User: The target is a glutaredoxin domain-containing protein from Suessiales.

Target sequence: MACVAAMLRVPQRIGAQRVFGRTPAPRFCTSSLPVVEKATSLIKDHGCVIFSKSTCPFCALAKTAIQDDLGAKCHVLELDRDLDFKDMDTLQNHFLSTTGARSVPRVFIGGKFVGGGSEVSELHSSGQLKGMLEKVGAL

Starting nanobody, numbered sequentially along the chain: QVQLQESGGGLVQPGGSLRLSCAASGSVFSNDLMGWYRQAPGKQREPVAISISVDRAIYAEPVKGRFTISRDNAQNKVYLQMNSLKPEDTAVYYCWLLNRRTREFSWGQGTQVTVSS

The two are predicted to dock like this:
């Protein structure tokens, strides 16, 4: 059984599909999307999360700004090393829906999406990134 | 602007070695990210290696243990030592630079590496 993400403009929570007047249509459930549940838990449980591919230049840009320059604690999930192809594709499609792009990096601070590599680098150059990381205890 | 010029490509037998060089000129800073991509005929461009600093590098899995990236900040050069070459390493190799402040991404014209018996 595969769960389907509801596209009903509700707050990204995926509930059971209802069926009217006959046998239920197949419904989505969170158990068929365990990588999305993992990503959601990481975003909730860590002050800083980077979804990354290990050899992506813009991922390196984001990681260098956060981890090397600022010394922040940030959880990194390497899609190309930590996931099989199916889970990677599933997660990137999820990010397309929730952040507007499949591209990496996808960076979350305090449970909020803050951008890709360019946006993180810009926040760093302006001095905003440090304060954001301090606020969530990553510094 | 940054200009990048690669050199050192050529024809080599399987098992052989080549050393690619990339000279960067213009507004180059020692903390810029530099690295290599490659593109084989009919395939998408793929990453090879990233130099984070003189002491830190990241490698794509197909080249780990065989390729070594190194960096000379005094001369604004990055190198790719390629050992144990295989036919599947045949590609045009591109040097790139990513400016950490402006986020400007630059690459050169590439150098051909052909591994053929």

All structures and binding changes here are computed predictions, not experimental observations.

The binder's Arg100, in CDR3, packs against target Leu61 and Thr64 and forms a salt bridge with Asp69. Briefly: Arg100→Glu and binding?

Reply: Predicted to impair it greatly. No reliable pose emerges, probably because glutamate brings a negative charge toward the target's Asp69.

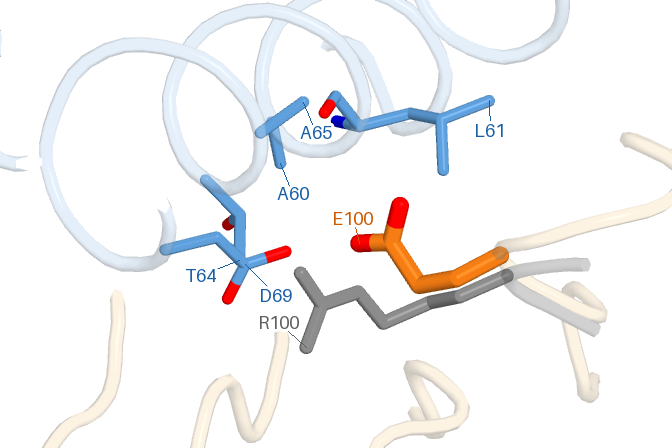
Arg100→Glu overlaid on the parent's pose near target Leu61, Thr64 and Asp69, with the old side chain gray, the new orange and target residues blue. These views use one predicted model apiece and draw its polar contacts as dashes; the discussion ignores those that don't recur across predictions.

User: Does Arg100→Trp, replacing that same salt bridge partner, make a better binder?

Reply: No, a worse one is predicted. The pose shifts, with tryptophan against target Phe58, Leu61, Ser118 and Ser121, while binder Leu33 loses its contacts. The new packing apparently cannot replace the link to Asp69.

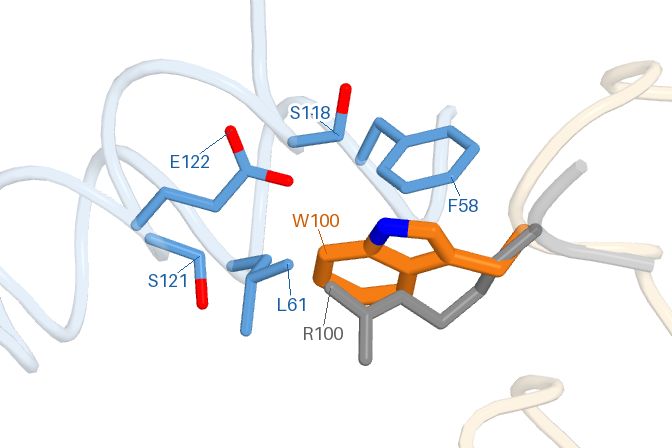
Arg100→Trp near target Phe58, Leu61, Ser118 and Ser121, with the parent overlaid on the new pose.

User: In CDR2, Arg56 pairs with target Asp68, and Tyr59 makes a backbone hydrogen bond with target Arg81. Predict the consequence of Arg56→Phe + Tyr59→Phe.

Reply: Probably much weaker engagement, with no dependable pose. Losing the salt bridge is a plausible cause, but this mutant cannot separate the swaps.

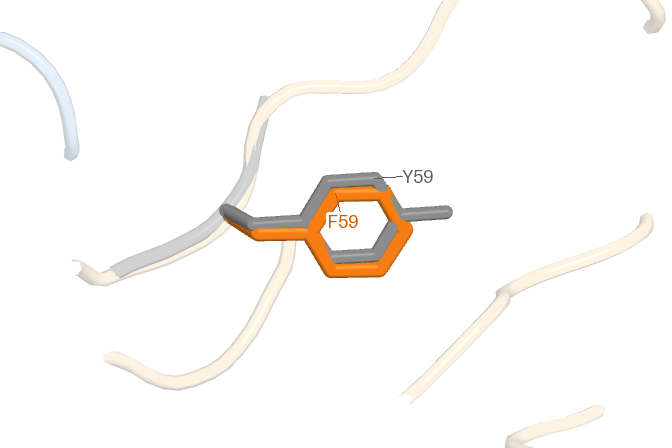
Tyr59→Phe overlaid on the parent's pose, with no target residue close enough to draw.

User: Ile58, also in CDR2, only grazes target Ser54 and Thr55. Does Ile58→Leu reduce the binder's hold?

Reply: Yes, the predicted hold is reduced. Leucine brushes target Ser54 and Ala60 instead, a small difference that doesn't explain the loss.

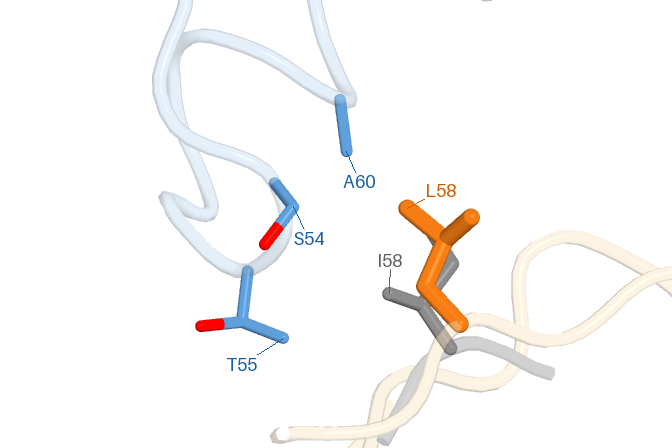
Ile58→Leu beside target Ser54, Thr55 and Ala60.

User: Arg100→Tyr removes the charge facing target Asp69. Should I worry about binding?

Reply: No, predicted binding is about the same, and the parent stays. Tyrosine packs against target Leu61, Thr64, Ala65, Asp69 and His124, and hydrogen-bonds to Asp69 and the Ala65 backbone, while its own backbone bonds to Ser121. These contacts seem to compensate for the salt bridge.

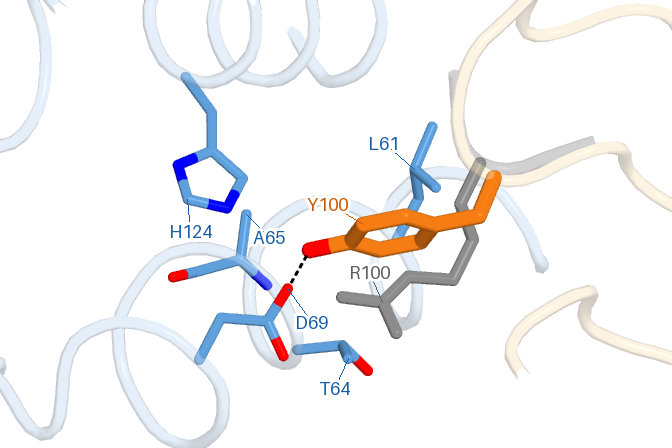
Arg100→Tyr among target Leu61, Thr64, Ala65, Asp69 and His124.

User: Tyr59→Leu + Arg100→Phe changes the residues bonded to target Arg81 and Asp69. What happens to binding?

Reply: It is predicted to suffer. The pose shifts, Leu59 makes no lasting contact, Phe100 moves to target Phe58 and Ser118, and binder Arg56 loses its salt bridge. Phenylalanine lacks tyrosine's hydroxyl for bonding to Asp69, which may matter, though either swap could contribute.

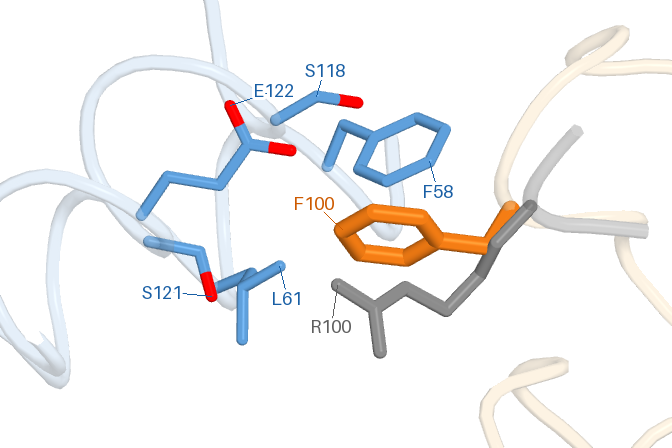
Arg100→Phe near target Phe58 and Ser118, with the parent overlaid on the new pose.

User: Ile52 in CDR2 lightly touches target Ala60, Thr64 and Asp68, while Leu98 in CDR3 rests on Pro57, Phe58 and Leu61. Is Ile52→Thr + Leu98→Ala a better binder?

Reply: No, the prediction is far worse, without a trustworthy pose. Alanine probably leaves that hydrophobic patch poorly covered, although Thr52 may share the blame.

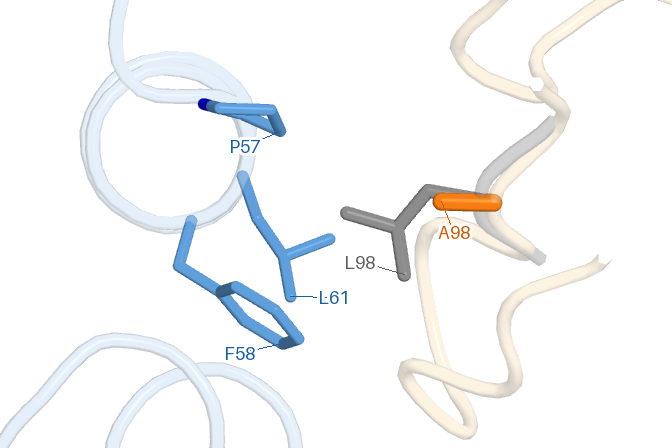
Leu98→Ala overlaid on the parent's pose beside target Pro57, Phe58 and Leu61.

User: Val28 in CDR1 has no steady target contact, and Phe105 in CDR3 packs against target Pro57. What follows from Val28→Ile + Phe105→Leu?

Reply: Probably stronger engagement, and this mutant becomes the parent. Ile28 still makes no steady contact, while Leu105 settles against target Phe58. The smaller side chain may fit there better, but neither swap is isolated.

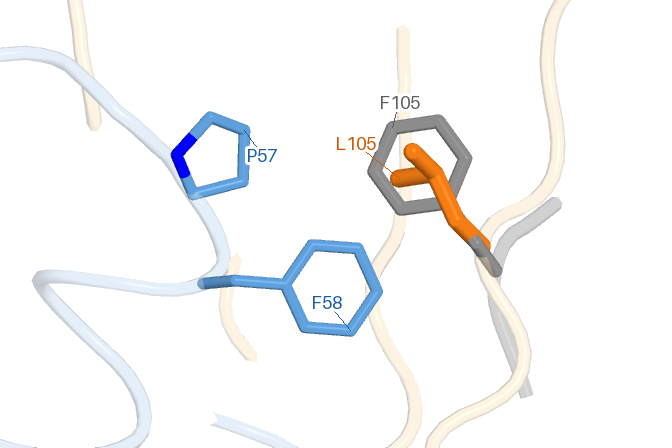
Phe105→Leu beside target Pro57 and Phe58.

User: In this parent, CDR3's Arg103 lies against target Leu61, Ser118, Ser121 and Glu122, hydrogen-bonding to Ser121. Does Arg103→Lys loosen the hold?

Reply: Yes, the modelled hold is greatly reduced. Lysine forms a salt bridge with Glu122 but loses Leu61 and the Ser121 hydrogen bond. Binder Arg100 also loses a hydrogen bond it now has with target Thr64. Arginine's broad guanidinium group seems to offer more than charge.

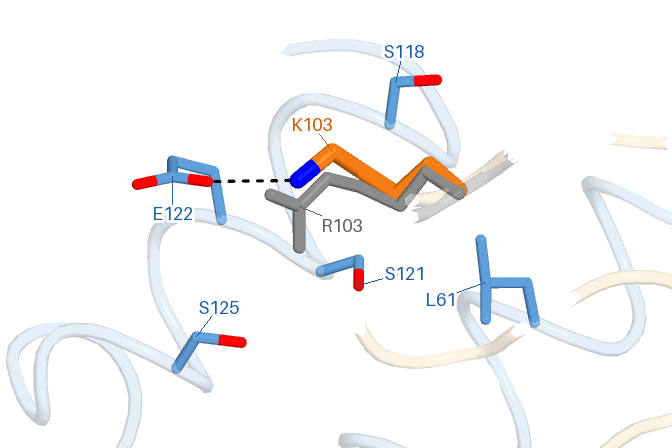
Arg103→Lys near target Leu61, Ser118, Ser121 and Glu122.

User: Arg56→Leu replaces the partner of target Asp68. Might that wreck binding?

Reply: Yes, binding is predicted to worsen sharply. Leucine finds no stable contact, and Arg100 again loses its bond to target Thr64. Binder Arg103 gains a salt bridge with target Glu122, but that apparently cannot replace the one with Asp68.

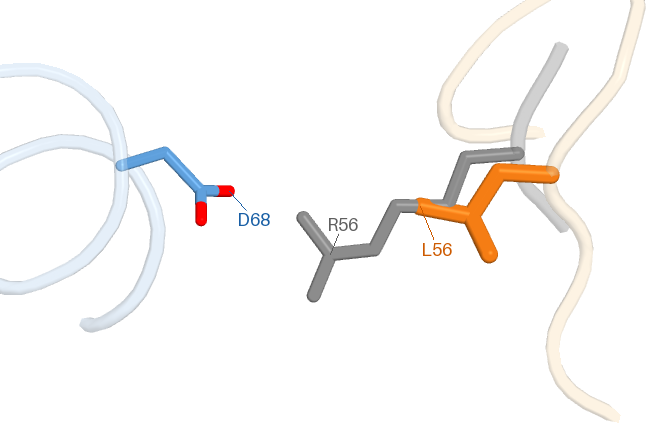
Arg56→Leu beside target Asp68.

User: Ile50 in CDR2 packs against target Thr55, and Arg103 reaches from target Leu61 to Glu122. Briefly: Ile50→Leu + Arg103→Tyr and binding?

Reply: Predicted to impair it severely. Leu50 adds a contact with target Ala60. Tyr103 packs against Ser121 and Glu122 and bonds to their backbone, but loses Leu61 and Ser118, while Arg100 loses its Thr64 bond. Given the lysine result, I suspect losing Arg103.

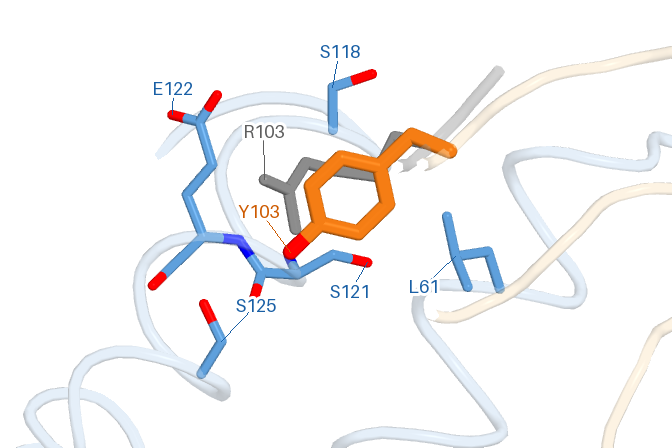
Arg103→Tyr near target Leu61, Ser118, Ser121 and Glu122.

User: Does Ile50→Leu alone, at that Thr55 contact, make a better binder?

Reply: Yes, the prediction improves, making this the new parent. Leucine keeps target Thr55 and adds Ala60, so its branching probably suits this surface better. That points to Tyr103 as the previous mutant's problem.

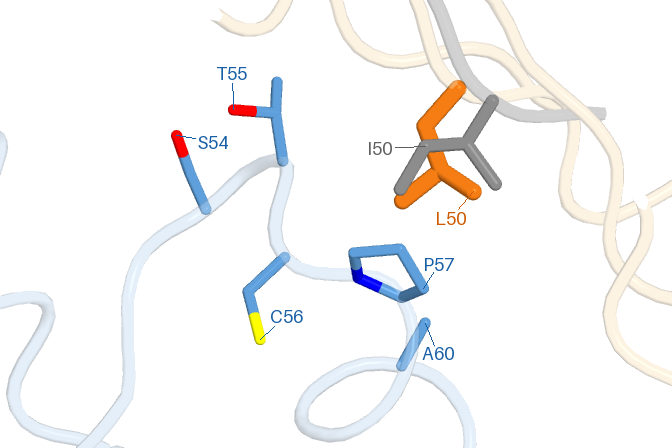
Ile50→Leu beside target Thr55, Pro57 and Ala60.

User: Ile58 now packs against target Ser54 and Thr55. Predict the consequence of Ile58→Gly.

Reply: Probably little change in engagement, so the parent stays. Glycine hardly touches either residue. Binder Leu50 gains target Cys56 and Arg56 bonds to target Gln67, while Leu105 loses Phe58. Ile58's packing seems dispensable, or these adjustments offset its loss.

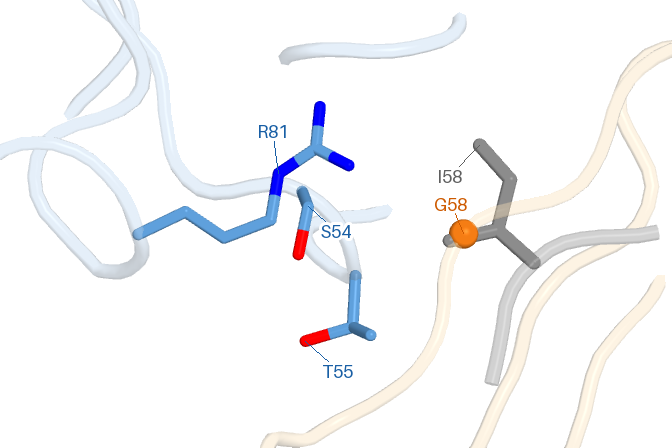
Ile58→Gly near target Ser54 and Thr55.

User: Leu33 in CDR1 covers target Ala60 and Leu61, and Leu50 covers Thr55 and Ala60. Does Leu33→Gln + Leu50→Ser reduce the hold?

Reply: Yes, a large reduction is predicted, and no convincing pose forms. Two polar replacements probably strip the hydrophobic cover around Ala60, though their separate effects are unknown.

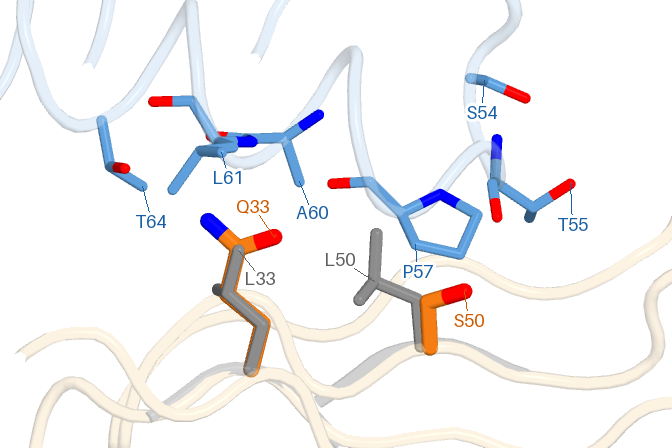
Leu33→Gln + Leu50→Ser overlaid on the parent's pose near target Thr55, Ala60 and Leu61.

User: Ile58 rests on target Ser54 and Thr55, while Arg100 engages Leu61, Thr64 and Asp69. Should Ile58→Thr + Arg100→Leu worry me?

Reply: Yes, binding is expected to be much worse. Thr58 bonds to the target's Ser54 backbone, but Leu100 only skims Leu61, Thr64 and Ser121. Losing the polar links to Thr64 and Asp69 is the likelier cause, though the swaps come together.

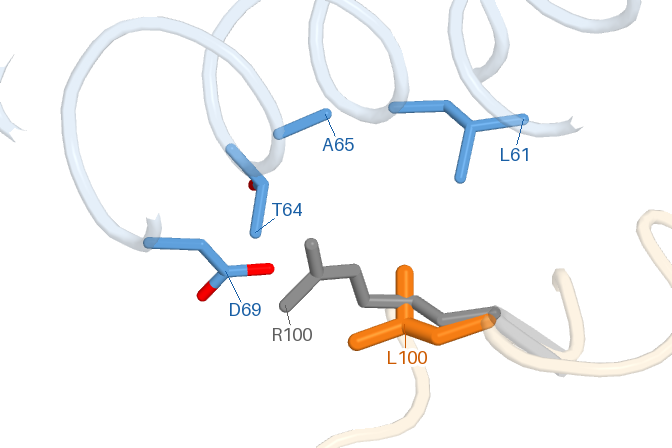
Arg100→Leu near target Leu61, Thr64 and Asp69.

User: And Ile58→Phe, at the same Ser54 and Thr55 contact: what does it do to binding?

Reply: It is predicted to impair it. The ring makes only glancing contact with both, although binder Ile52 gains packing on target Thr64. Since glycine is tolerated, an awkward fit seems likelier than lost packing, but the contacts don't settle it.

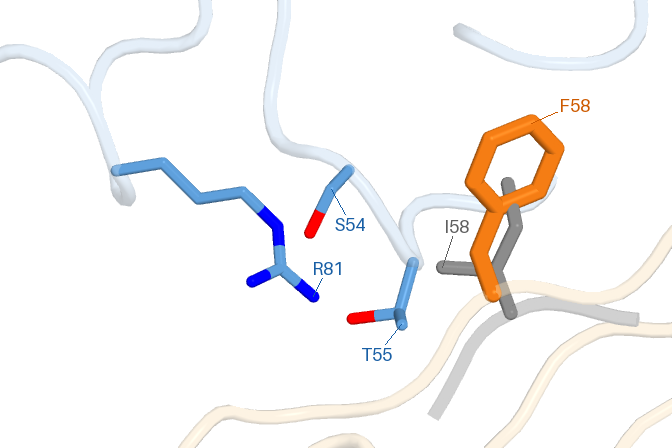
Ile58→Phe near target Ser54, Thr55 and Arg81.

User: Arg103 touches target Leu61, Ser118, Ser121 and Glu122, and Leu105 touches Phe58. Does Arg103→Lys + Leu105→Phe make a better binder?

Reply: No, a far worse one is predicted. Lys103 keeps only Ser121 and Glu122, and Phe105 returns to target Pro57. Lysine alone was already very costly, so phenylalanine's share is unclear.

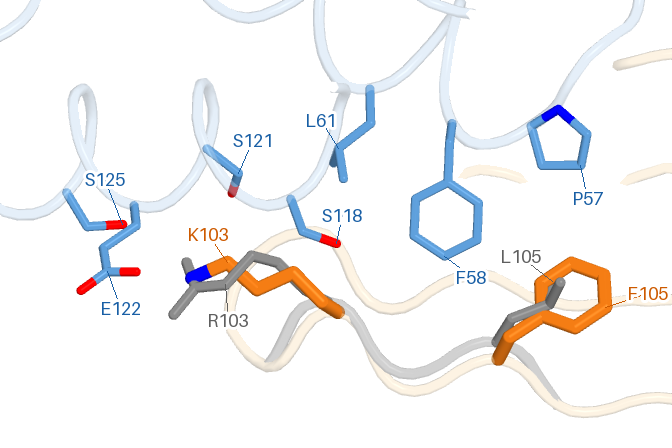
Arg103→Lys + Leu105→Phe near target Pro57, Phe58, Ser121 and Glu122.

User: Which design is best overall, and what does this target want?

Reply: The best carries Val28→Ile + Ile50→Leu + Phe105→Leu. Its modelled interface is confident, and it is predicted to bind far better than the starting nanobody.

Final sequence: QVQLQESGGGLVQPGGSLRLSCAASGSIFSNDLMGWYRQAPGKQREPVALSISVDRAIYAEPVKGRFTISRDNAQNKVYLQMNSLKPEDTAVYYCWLLNRRTRELSWGQGTQVTVSS

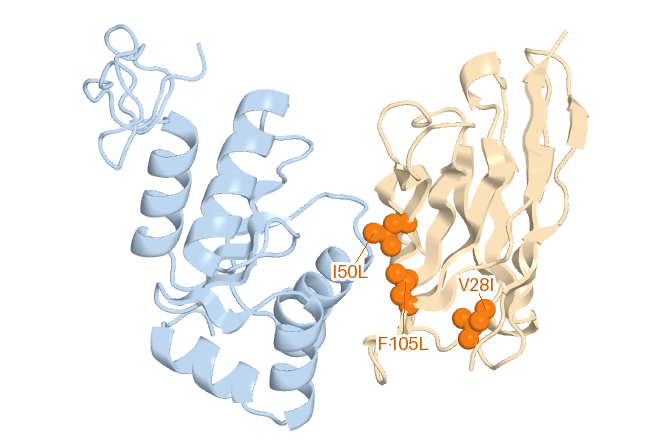
The final complex, with the target pale blue, the binder pale orange and the changed side chains as orange spheres.

The predictions favor hydrophobic cover over the target's Thr55, Pro57, Phe58, Ala60 and Leu61. Binder leucines 33, 50, 98 and 105 supply it, with the evidence clearest for Leu50. Binder Tyr37, Pro47 and Trp96 also pack here, and Glu61 pairs with target Arg81, but these four are untested.

Around that patch, the predictions favor three binder arginines: Arg56 for target Asp68, Arg100 for Thr64 and Asp69, and Arg103 for Leu61, Ser118, Ser121 and Glu122. Tyrosine can stand in at 100, apparently because it still bonds to Asp69. Binder position 58 accepts isoleucine or glycine.

They disfavor an acid or a side chain that abandons Asp69 at binder position 100, hydrophobic replacements at 56, lysine or tyrosine at 103, and leucine or phenylalanine at 58. On the evidence of paired swaps only, they also disfavor shrinking the central leucines or making them polar.